User: The target is a bacterial cytidyltransferase: MFNINQPTVQMMGRYQPWHGGHRELFKQAMKRTGQIAIFVRNMPVNNDNPLKFEEVAEIITEDLTKHNFTIDKDYVIMQVPNIVDITYGRDVGYSITLERLPDEIENISATAIRELWKKEKLKMS

The starting antibody Fv, numbered sequentially along each chain, is: VH: QVQLQQSGAELARPGASVKLSCKASGYISTLTATQWLKQRPGQGLEWIGAIFPGSGSTKFTQKFKDKATLTADKSSTTAYMQLSSLASEDSAVYYCARINLRTGALEYWGQGTTLTVSS VL: QAVVTQESALTTSPGETVTLTCRSSTGAVTDGYYVNWVQEKPDHLFTGLIGGSGKRVPGVPARFSGSLIGDKAALIITGAQTEDEAIYFCALRLLFIYVFGGGTKLTVL

Structure prediction before any mutation:
């Protein structure tokens, strides 16, 4: 089970929507700690943020379950404020890691996915 | 042990409204929505829409967006579907269902509520 | 508007492997679709079998599995049994809605 006392990687984003790029970052982070806290930044619903928190969480959970990760065991999902800055002092006990992924994965775009959704909605109407 | 208990059969006249309920017993995550489905005699299942119990957020197919209203009691495990402007084509069995997050499956089903609309 | 198509009826025998398919009018069913399989037995008894993750619901017999075959989703029953006689629905989740197929009546003789 997810253990609040064990080392954990934090991932934070809007996830509008979660996609394969985020999943690959998740996989890399899993190698470091074996558990992840996914923080979903709370955003007002608009054209750039069409999903509510529960919809974001549903997509994340279904995608990660499909790839053999279990909610409340391998990761947790938390709704957080619209965090825009991370302030830290000297001698913190954590690191901030930039992951680099292969180009075809880094080219995955939430904006492109949302544009496809707009097109698909028009076809369905 | 999650169970969904739906309200009893309804008989209504054309033009009226009815409100159906779906109560969950046992633990079920608030991250999952209550799904609502319609089955007319001799036909398959038709998805109406869904409601997330925590936020009250809803989704519908175009066909049902003006026919159905979904609500949920935040302090209870009960979801409601109101059907308005009833017509004979609304006569059906209506089901609620919920997903198990660990599988993404529609694992939990209510027993169904039969609605009969007759003049 | 999306339409999900299933075989209307299939017949098999105990011990045989049978494959039920699920096709979308909007294109190939790929890994990006969240496919659900649901069993209906007499008196409107609905049971979820396979979820969007591809995992079986706990308690569902191991003879049931979900997969993608070509451009369709498939429910495979390896070694069908007489109690598997039922109607099987697939449901595709497209964006934020489910679209159900018409159901396949499976007969086991």
């Amino acid at each position: 089970m997810f253990n609040i006392n064990q080392p954990t990687v934090q991932m934070m984003g809007r996830y509008q929507p979660w996609h394969g790029g985020h999943r690959e970052l998740f996989k890399q982070a899993m190698k470091r700690t074996g558990q992840i806290a996914i923080f979903v930044r709370n955003m007002p619903v608009n054209n750039d943020n069409p999903l509510k928190f529960e919809e974001v969480a549903e997509i994340i959970t279904e995608d990660l379950t499909k790839h053999n990760f279990t909610i409340d065991k391998d990761y947790v999902i938390m709704q957080v404020p619209n965090i825009v800055d991370i302030t830290y002092g000297r001698d913190v006990g954590y690191s901030i890691t930039l992951e680099r992924l292969p180009d075809e994965i880094e080219n995955i775009s939430a904006t492109a996915i949302r544009e496809l959704w707009k097109k698909e909605k028009l076809k369905m109407s | 042990q999650v169970q969904l208990q739906q309200s009893g059969a309804e008989l209504a006249r054309p033009g009226a409204s009815v409100k159906l309920s779906c109560k969950a017993s046992g633990y079920i995550s608030t991250l999952t929505a209550t799904q609502w489905l319609k089955q007319r005699p001799g036909q398959g299942l038709e998805w109406i829409g869904a409601i997330f119990p925590g936020s009250g957020s809803t989704k519908f197919t175009q066909k049902f967006k003006d026919k159905a209203t979904l609500t949920a009691d935040k302090s209870s495990t009960t979801a409601y579907m109101q059907l308005s402007s009833l017509a004979s084509e609304d006569s059906a069995v209506y089901y609620c269902a919920r997903i198990n997050l660990r599988t993404g499956a529609l694992e939990y089903w209510g027993q169904g509520t039969t609605l009969t609309v007759s003049s | 508007q999306a339409v999900v198509t299933q075989e209307s009826a299939l017949t098999t025998s105990p011990g045989e492997t049978v494959t039920l398919t699920c096709r979308s009018s909007t294109g190939a069913v790929t890994d990006g679709y969240y496919v659900n399989w649901v069993q209906e037995k007499p008196d409107h008894l609905f049971t979820g079998l396979i979820g969007g993750s591809g995992k079986r619901v706990p308690g569902v017999p191991a003879r049931f599995s979900g997969s993608l075959i070509g451009d369709k989703a498939a429910l495979i029953i390896t070694g069908a049994q007489t109690e598997d006689e039922a109607i099987y629905f697939c449901a595709l989740r497209l964006l934020f809605i489910y679209v159900f197929g018409g159901g396949t009546k499976l007969t086991v003789l």

Reply: All structures and effects on binding here are computational predictions, not measurements.

User: The first trial is heavy L101I + light Y33H + light Y34N. What happens?

Reply: Heavy L101 rests against target T61 and light Y34 against target E62, while light Y33 has no lasting contact. Predicted binding is improved, and all three edits enter the baseline. Heavy I101 reaches target I71 as well as T61, and light N34 hydrogen-bonds to target E62 and K66; light H33 stays clear. Broader nonpolar contact and the new polar bonds may both contribute.

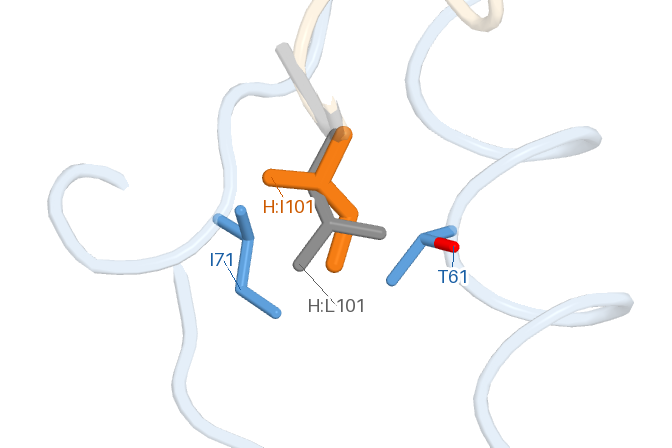
Heavy L101I with target T61 and I71, the old side chain in gray, the new in orange and the target in blue. Here and below, any dashes link polar atoms that lie close in one sampled model; the description keeps to bonds found in a majority of the models.

User: What about heavy L31D + heavy T103S + light G32P?

Reply: Heavy L31, in CDR-H1, lies against target F53 and A57. Heavy T103 only grazes target T65, as light G32 does target K66. This ranks far worse, with no reliable placement of the antibody. A charge beside a nonpolar patch could be responsible, as could proline constraining CDR-L1.

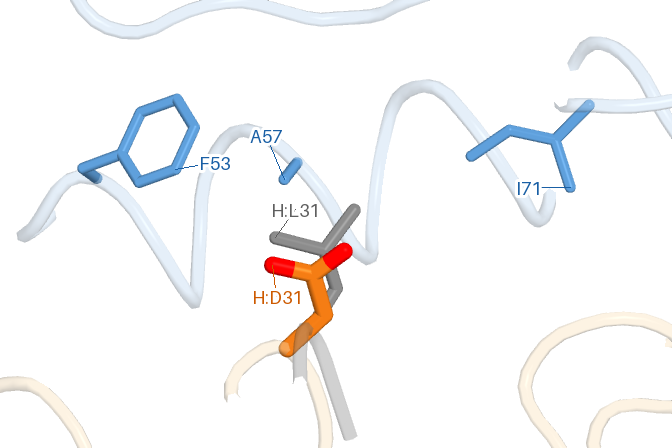
Heavy L31D with target F53, A57 and I71.

User: And heavy F52L + light G32A + light L95F?

Reply: Heavy F52 touches target E54, light G32 skims target K66, and light L95 sits against target W117 and K121. Predicted affinity decreases. Heavy L52 still meets E54, and light F95 exchanges K121 for target E120. Heavy S55 and S57 lose hydrogen bonds to target E54 and K52, so CDR-H2 may be less well seated.

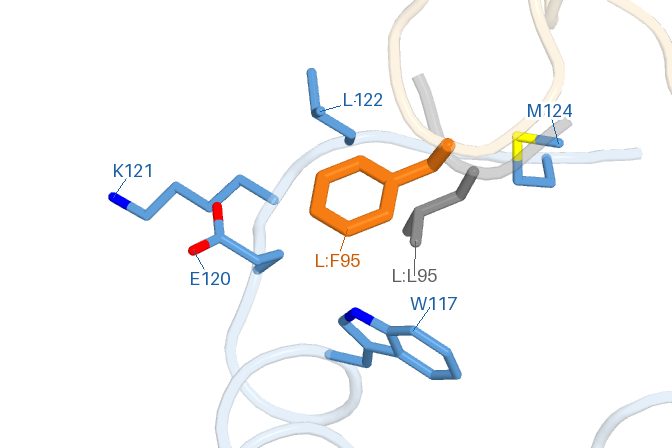
Light L95F with target W117, E120, K121, L122 and M124.

User: How does heavy L31V + heavy F52N + light L94Y fare?

Reply: The original residues contact target F53 and A57, target E54, and target M124, respectively. Predicted binding is sharply reduced, and no trustworthy complex emerges. Shrinking both heavy side chains may remove too much contact, though the bulkier light Y94 could also interfere.

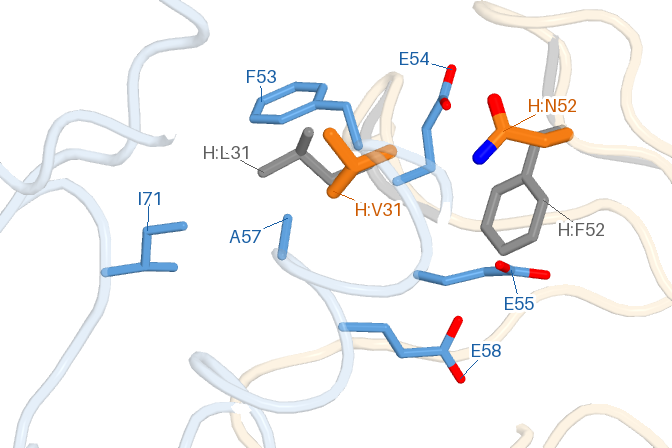
Heavy L31V + heavy F52N, laid onto the baseline pose, with target F53, E54, E55, A57, E58 and I71.

User: Next is heavy L31I + heavy S57E + light K55D.

Reply: Heavy L31 covers target F53 and A57, and heavy S57 hydrogen-bonds to target K52. Light K55, in CDR-L2, touches target T65 and hydrogen-bonds to target N68. These edits are expected to hurt badly, and the binding position becomes uncertain. Adding acids against an already glutamate-rich surface is one possible cause.

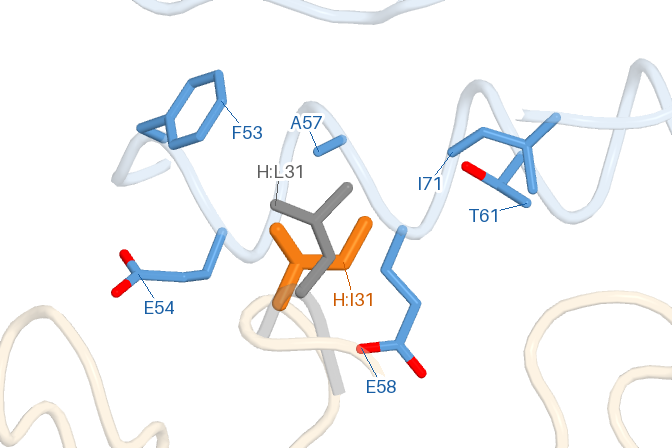
Heavy L31I with target F53, E54, A57, E58, T61 and I71.

User: What does heavy L31I + light K55Y do?

Reply: Again, heavy L31 meets target F53 and A57, and light K55 meets target T65 and N68. The pair ranks far worse. Heavy I31 trades F53 for target E54, light Y55 makes no stable contact, and the bond from heavy S57 to target K52 disappears. Isoleucine's different branching may fit poorly here, but losing the lysine could matter as much.

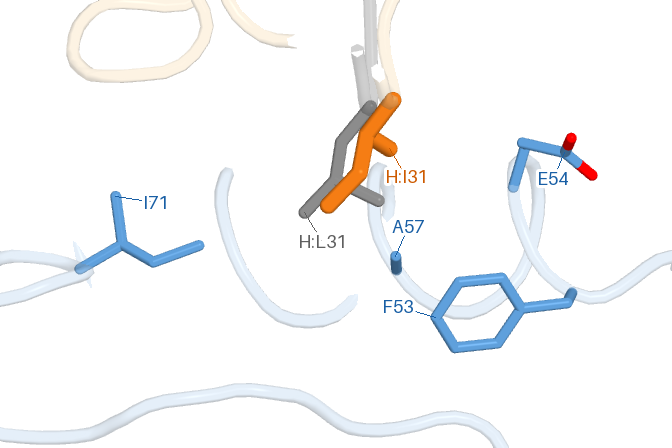
Heavy L31I with target F53, E54, A57 and I71.

User: What about heavy F52E + heavy S55R + heavy K59N?

Reply: In CDR-H2, heavy F52 leans on target E54, heavy S55 hydrogen-bonds to it, and heavy K59 forms a salt bridge with target E55. Predicted binding is reduced. Heavy E52 touches E55 and lies near the like-charged target E58. Heavy R55 contacts target K52 instead of bonding to E54, and heavy N59 hydrogen-bonds to target K121. Repulsion and the lost bonds probably outweigh the gains.

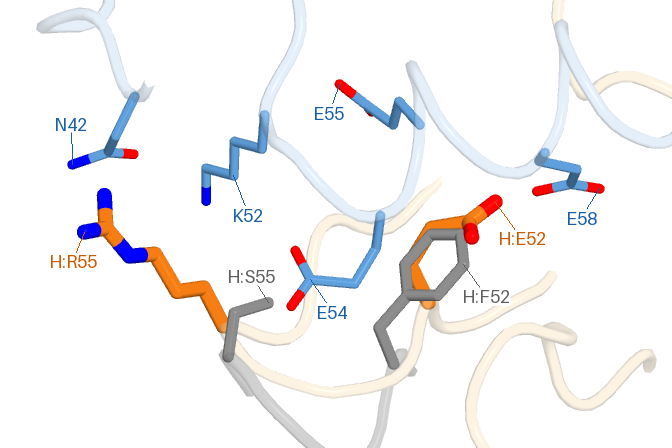
Heavy F52E + heavy S55R with target N42, K52, E54, E55 and E58.

User: And light G32L + light G52D + light S53A?

Reply: Both glycines brush target K66, while light S53 fits against target T65 and K66. Predicted affinity decreases steeply, without a dependable docked structure. Larger residues may crowd this helix or disturb loop shapes that glycine permits, but no contacts are available to confirm that.

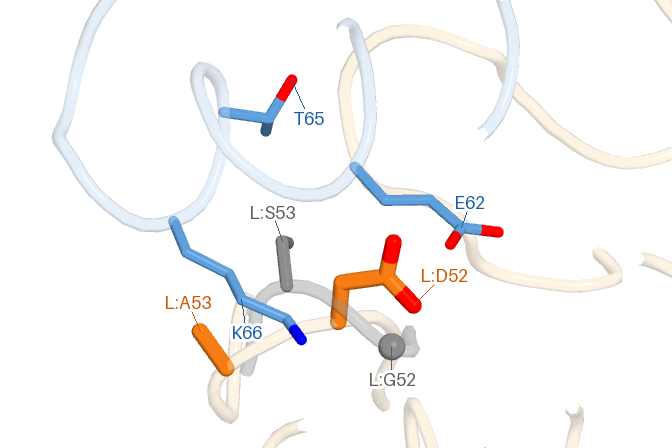
Light G52D + light S53A, laid onto the baseline pose, with target E62, T65 and K66.

User: How about heavy F52L + heavy R102K + light S53R?

Reply: Heavy F52 contacts target E54, heavy R102 target T70, and light S53 target T65 and K66. The variant ranks far worse and cannot be placed with confidence. A long, positive arginine beside K66 may be unwelcome, though either heavy edit could share the blame.

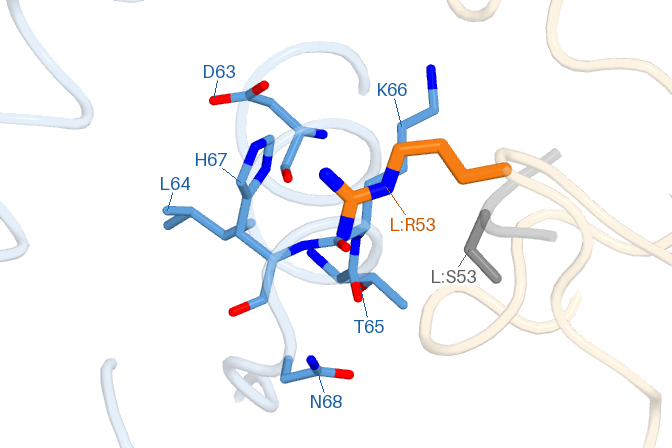
Light S53R, laid onto the baseline pose, with target D63, L64, T65, K66, H67 and N68.

User: Next is heavy L31Y + heavy F52Y + light S53L.

Reply: The old side chains meet target F53 and A57, target E54, and target T65 and K66, respectively. The combination is expected to hurt. Heavy Y31 adds contact with target I71 and a hydrogen bond to the backbone of target I77, while heavy Y52 hydrogen-bonds to target E58. However, light L53 moves from K66 to target E62, and light D31 loses its salt bridge with K66. Those losses may outweigh the tyrosines' new contacts.

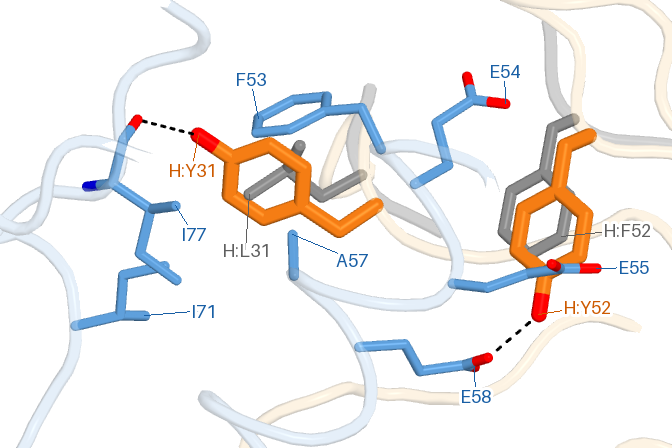
Heavy L31Y + heavy F52Y with target F53, E54, E55, A57, E58, I71 and I77.

User: What happens with heavy F52L + heavy R102N + light F96L?

Reply: Heavy F52 touches target E54 and heavy R102 target T70. Light F96, in CDR-L3, nestles against target L51, E55 and I59. Predicted binding is reduced, and the antibody shifts. Heavy L52 moves to target E58, heavy N102 leaves T70, and light L96 trades L51 for E58. The larger originals probably help hold the antibody in position.

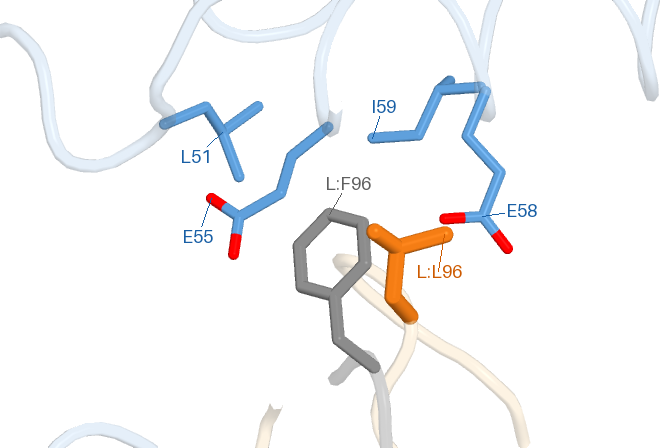
Light F96L with target L51, E55, E58 and I59.

User: And heavy I99R + heavy E107Q?

Reply: Neither of these CDR-H3 residues has a consistent target contact. Predicted affinity increases, and both edits join the baseline. Heavy R99 forms salt bridges with target E58 and E62, a helical turn apart, which is the likely reason: its long, positive side chain reaches acids that isoleucine could not engage. Heavy Q107 makes no steady contact, though removing a negative charge may also help.

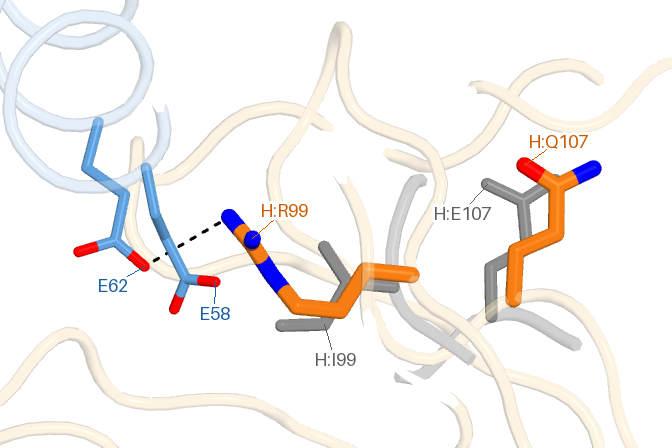
Heavy I99R + heavy E107Q with target E58 and E62.

User: What about heavy T103V + light G32D + light N34L?

Reply: Heavy T103 grazes target T65, light G32 grazes target K66, and light N34 hydrogen-bonds to target E62 and K66. This ranks better and becomes the baseline. Light L34 rests against E62 without those bonds, while heavy V103 and light D32 remain marginal contacts. Light L95 gains contact with target K121, but light D31 loses its salt bridge with K66. These contacts do not clearly explain the gain.

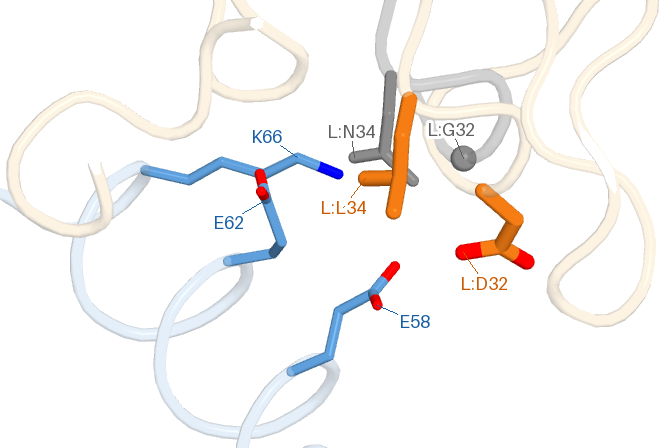
Light N34L + light G32D with target E58, E62 and K66.

User: How does heavy I101L + heavy G104I + light L94G fare?

Reply: Heavy I101 sits against target T61 and I71. Heavy G104 skims target E62, and light L94 skims target M124. Predicted binding is essentially unchanged, so the baseline stays. The antibody shifts: heavy I104 now contacts target T61, E62 and T65, while heavy L101 loosens and light G94 loses touch. Gains and losses appear to cancel.

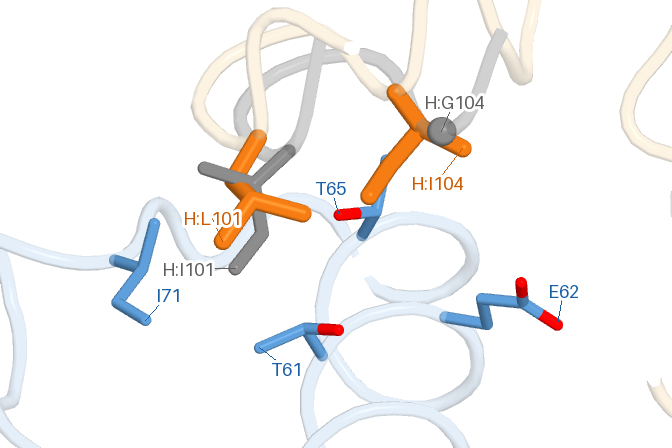
Heavy I101L + heavy G104I with target T61, E62, T65 and I71.

User: Which design is best overall?

Reply: The best carries heavy I99R + L101I + T103V + E107Q and light G32D + Y33H + Y34L relative to the start. It ranks far better than the starting design, with a moderately confident predicted interface.

Its sequence is: VH: QVQLQQSGAELARPGASVKLSCKASGYISTLTATQWLKQRPGQGLEWIGAIFPGSGSTKFTQKFKDKATLTADKSSTTAYMQLSSLASEDSAVYYCARRNIRVGALQYWGQGTTLTVSS VL: QAVVTQESALTTSPGETVTLTCRSSTGAVTDDHLVNWVQEKPDHLFTGLIGGSGKRVPGVPARFSGSLIGDKAALIITGAQTEDEAIYFCALRLLFIYVFGGGTKLTVL

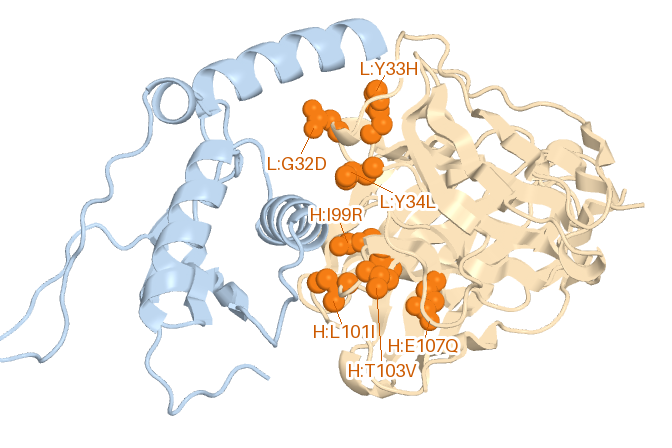
The whole final complex, with the target pale blue, the binder pale orange and side chains that differ from the start as orange spheres.

User: What does this target want from a binder?

Reply: The predictions favor positive charge facing its acidic helix: heavy R99 at target E58 and E62, light R93 at E58, and heavy K59 at target E55. Heavy R102 also pairs with target D72.

Around these, they favor well-fitted nonpolar side chains: heavy L31 at target F53 and A57, heavy F52 at target E54, heavy I101 at target T61 and I71, light L34 at E62, light F96 at target L51 and I59, and light L95 at target W117 and M124. Polar support comes from heavy S55 and S57 at target E54 and K52, small light S53 beside target T65 and K66, and light K55 at target N68.

The predictions disfavor variants that put an acid near E58, replace heavy L31 or F52, or alter light S53 or K55. Since every trial combines edits, these preferences are inferences, and extra contacts alone do not guarantee better predicted binding.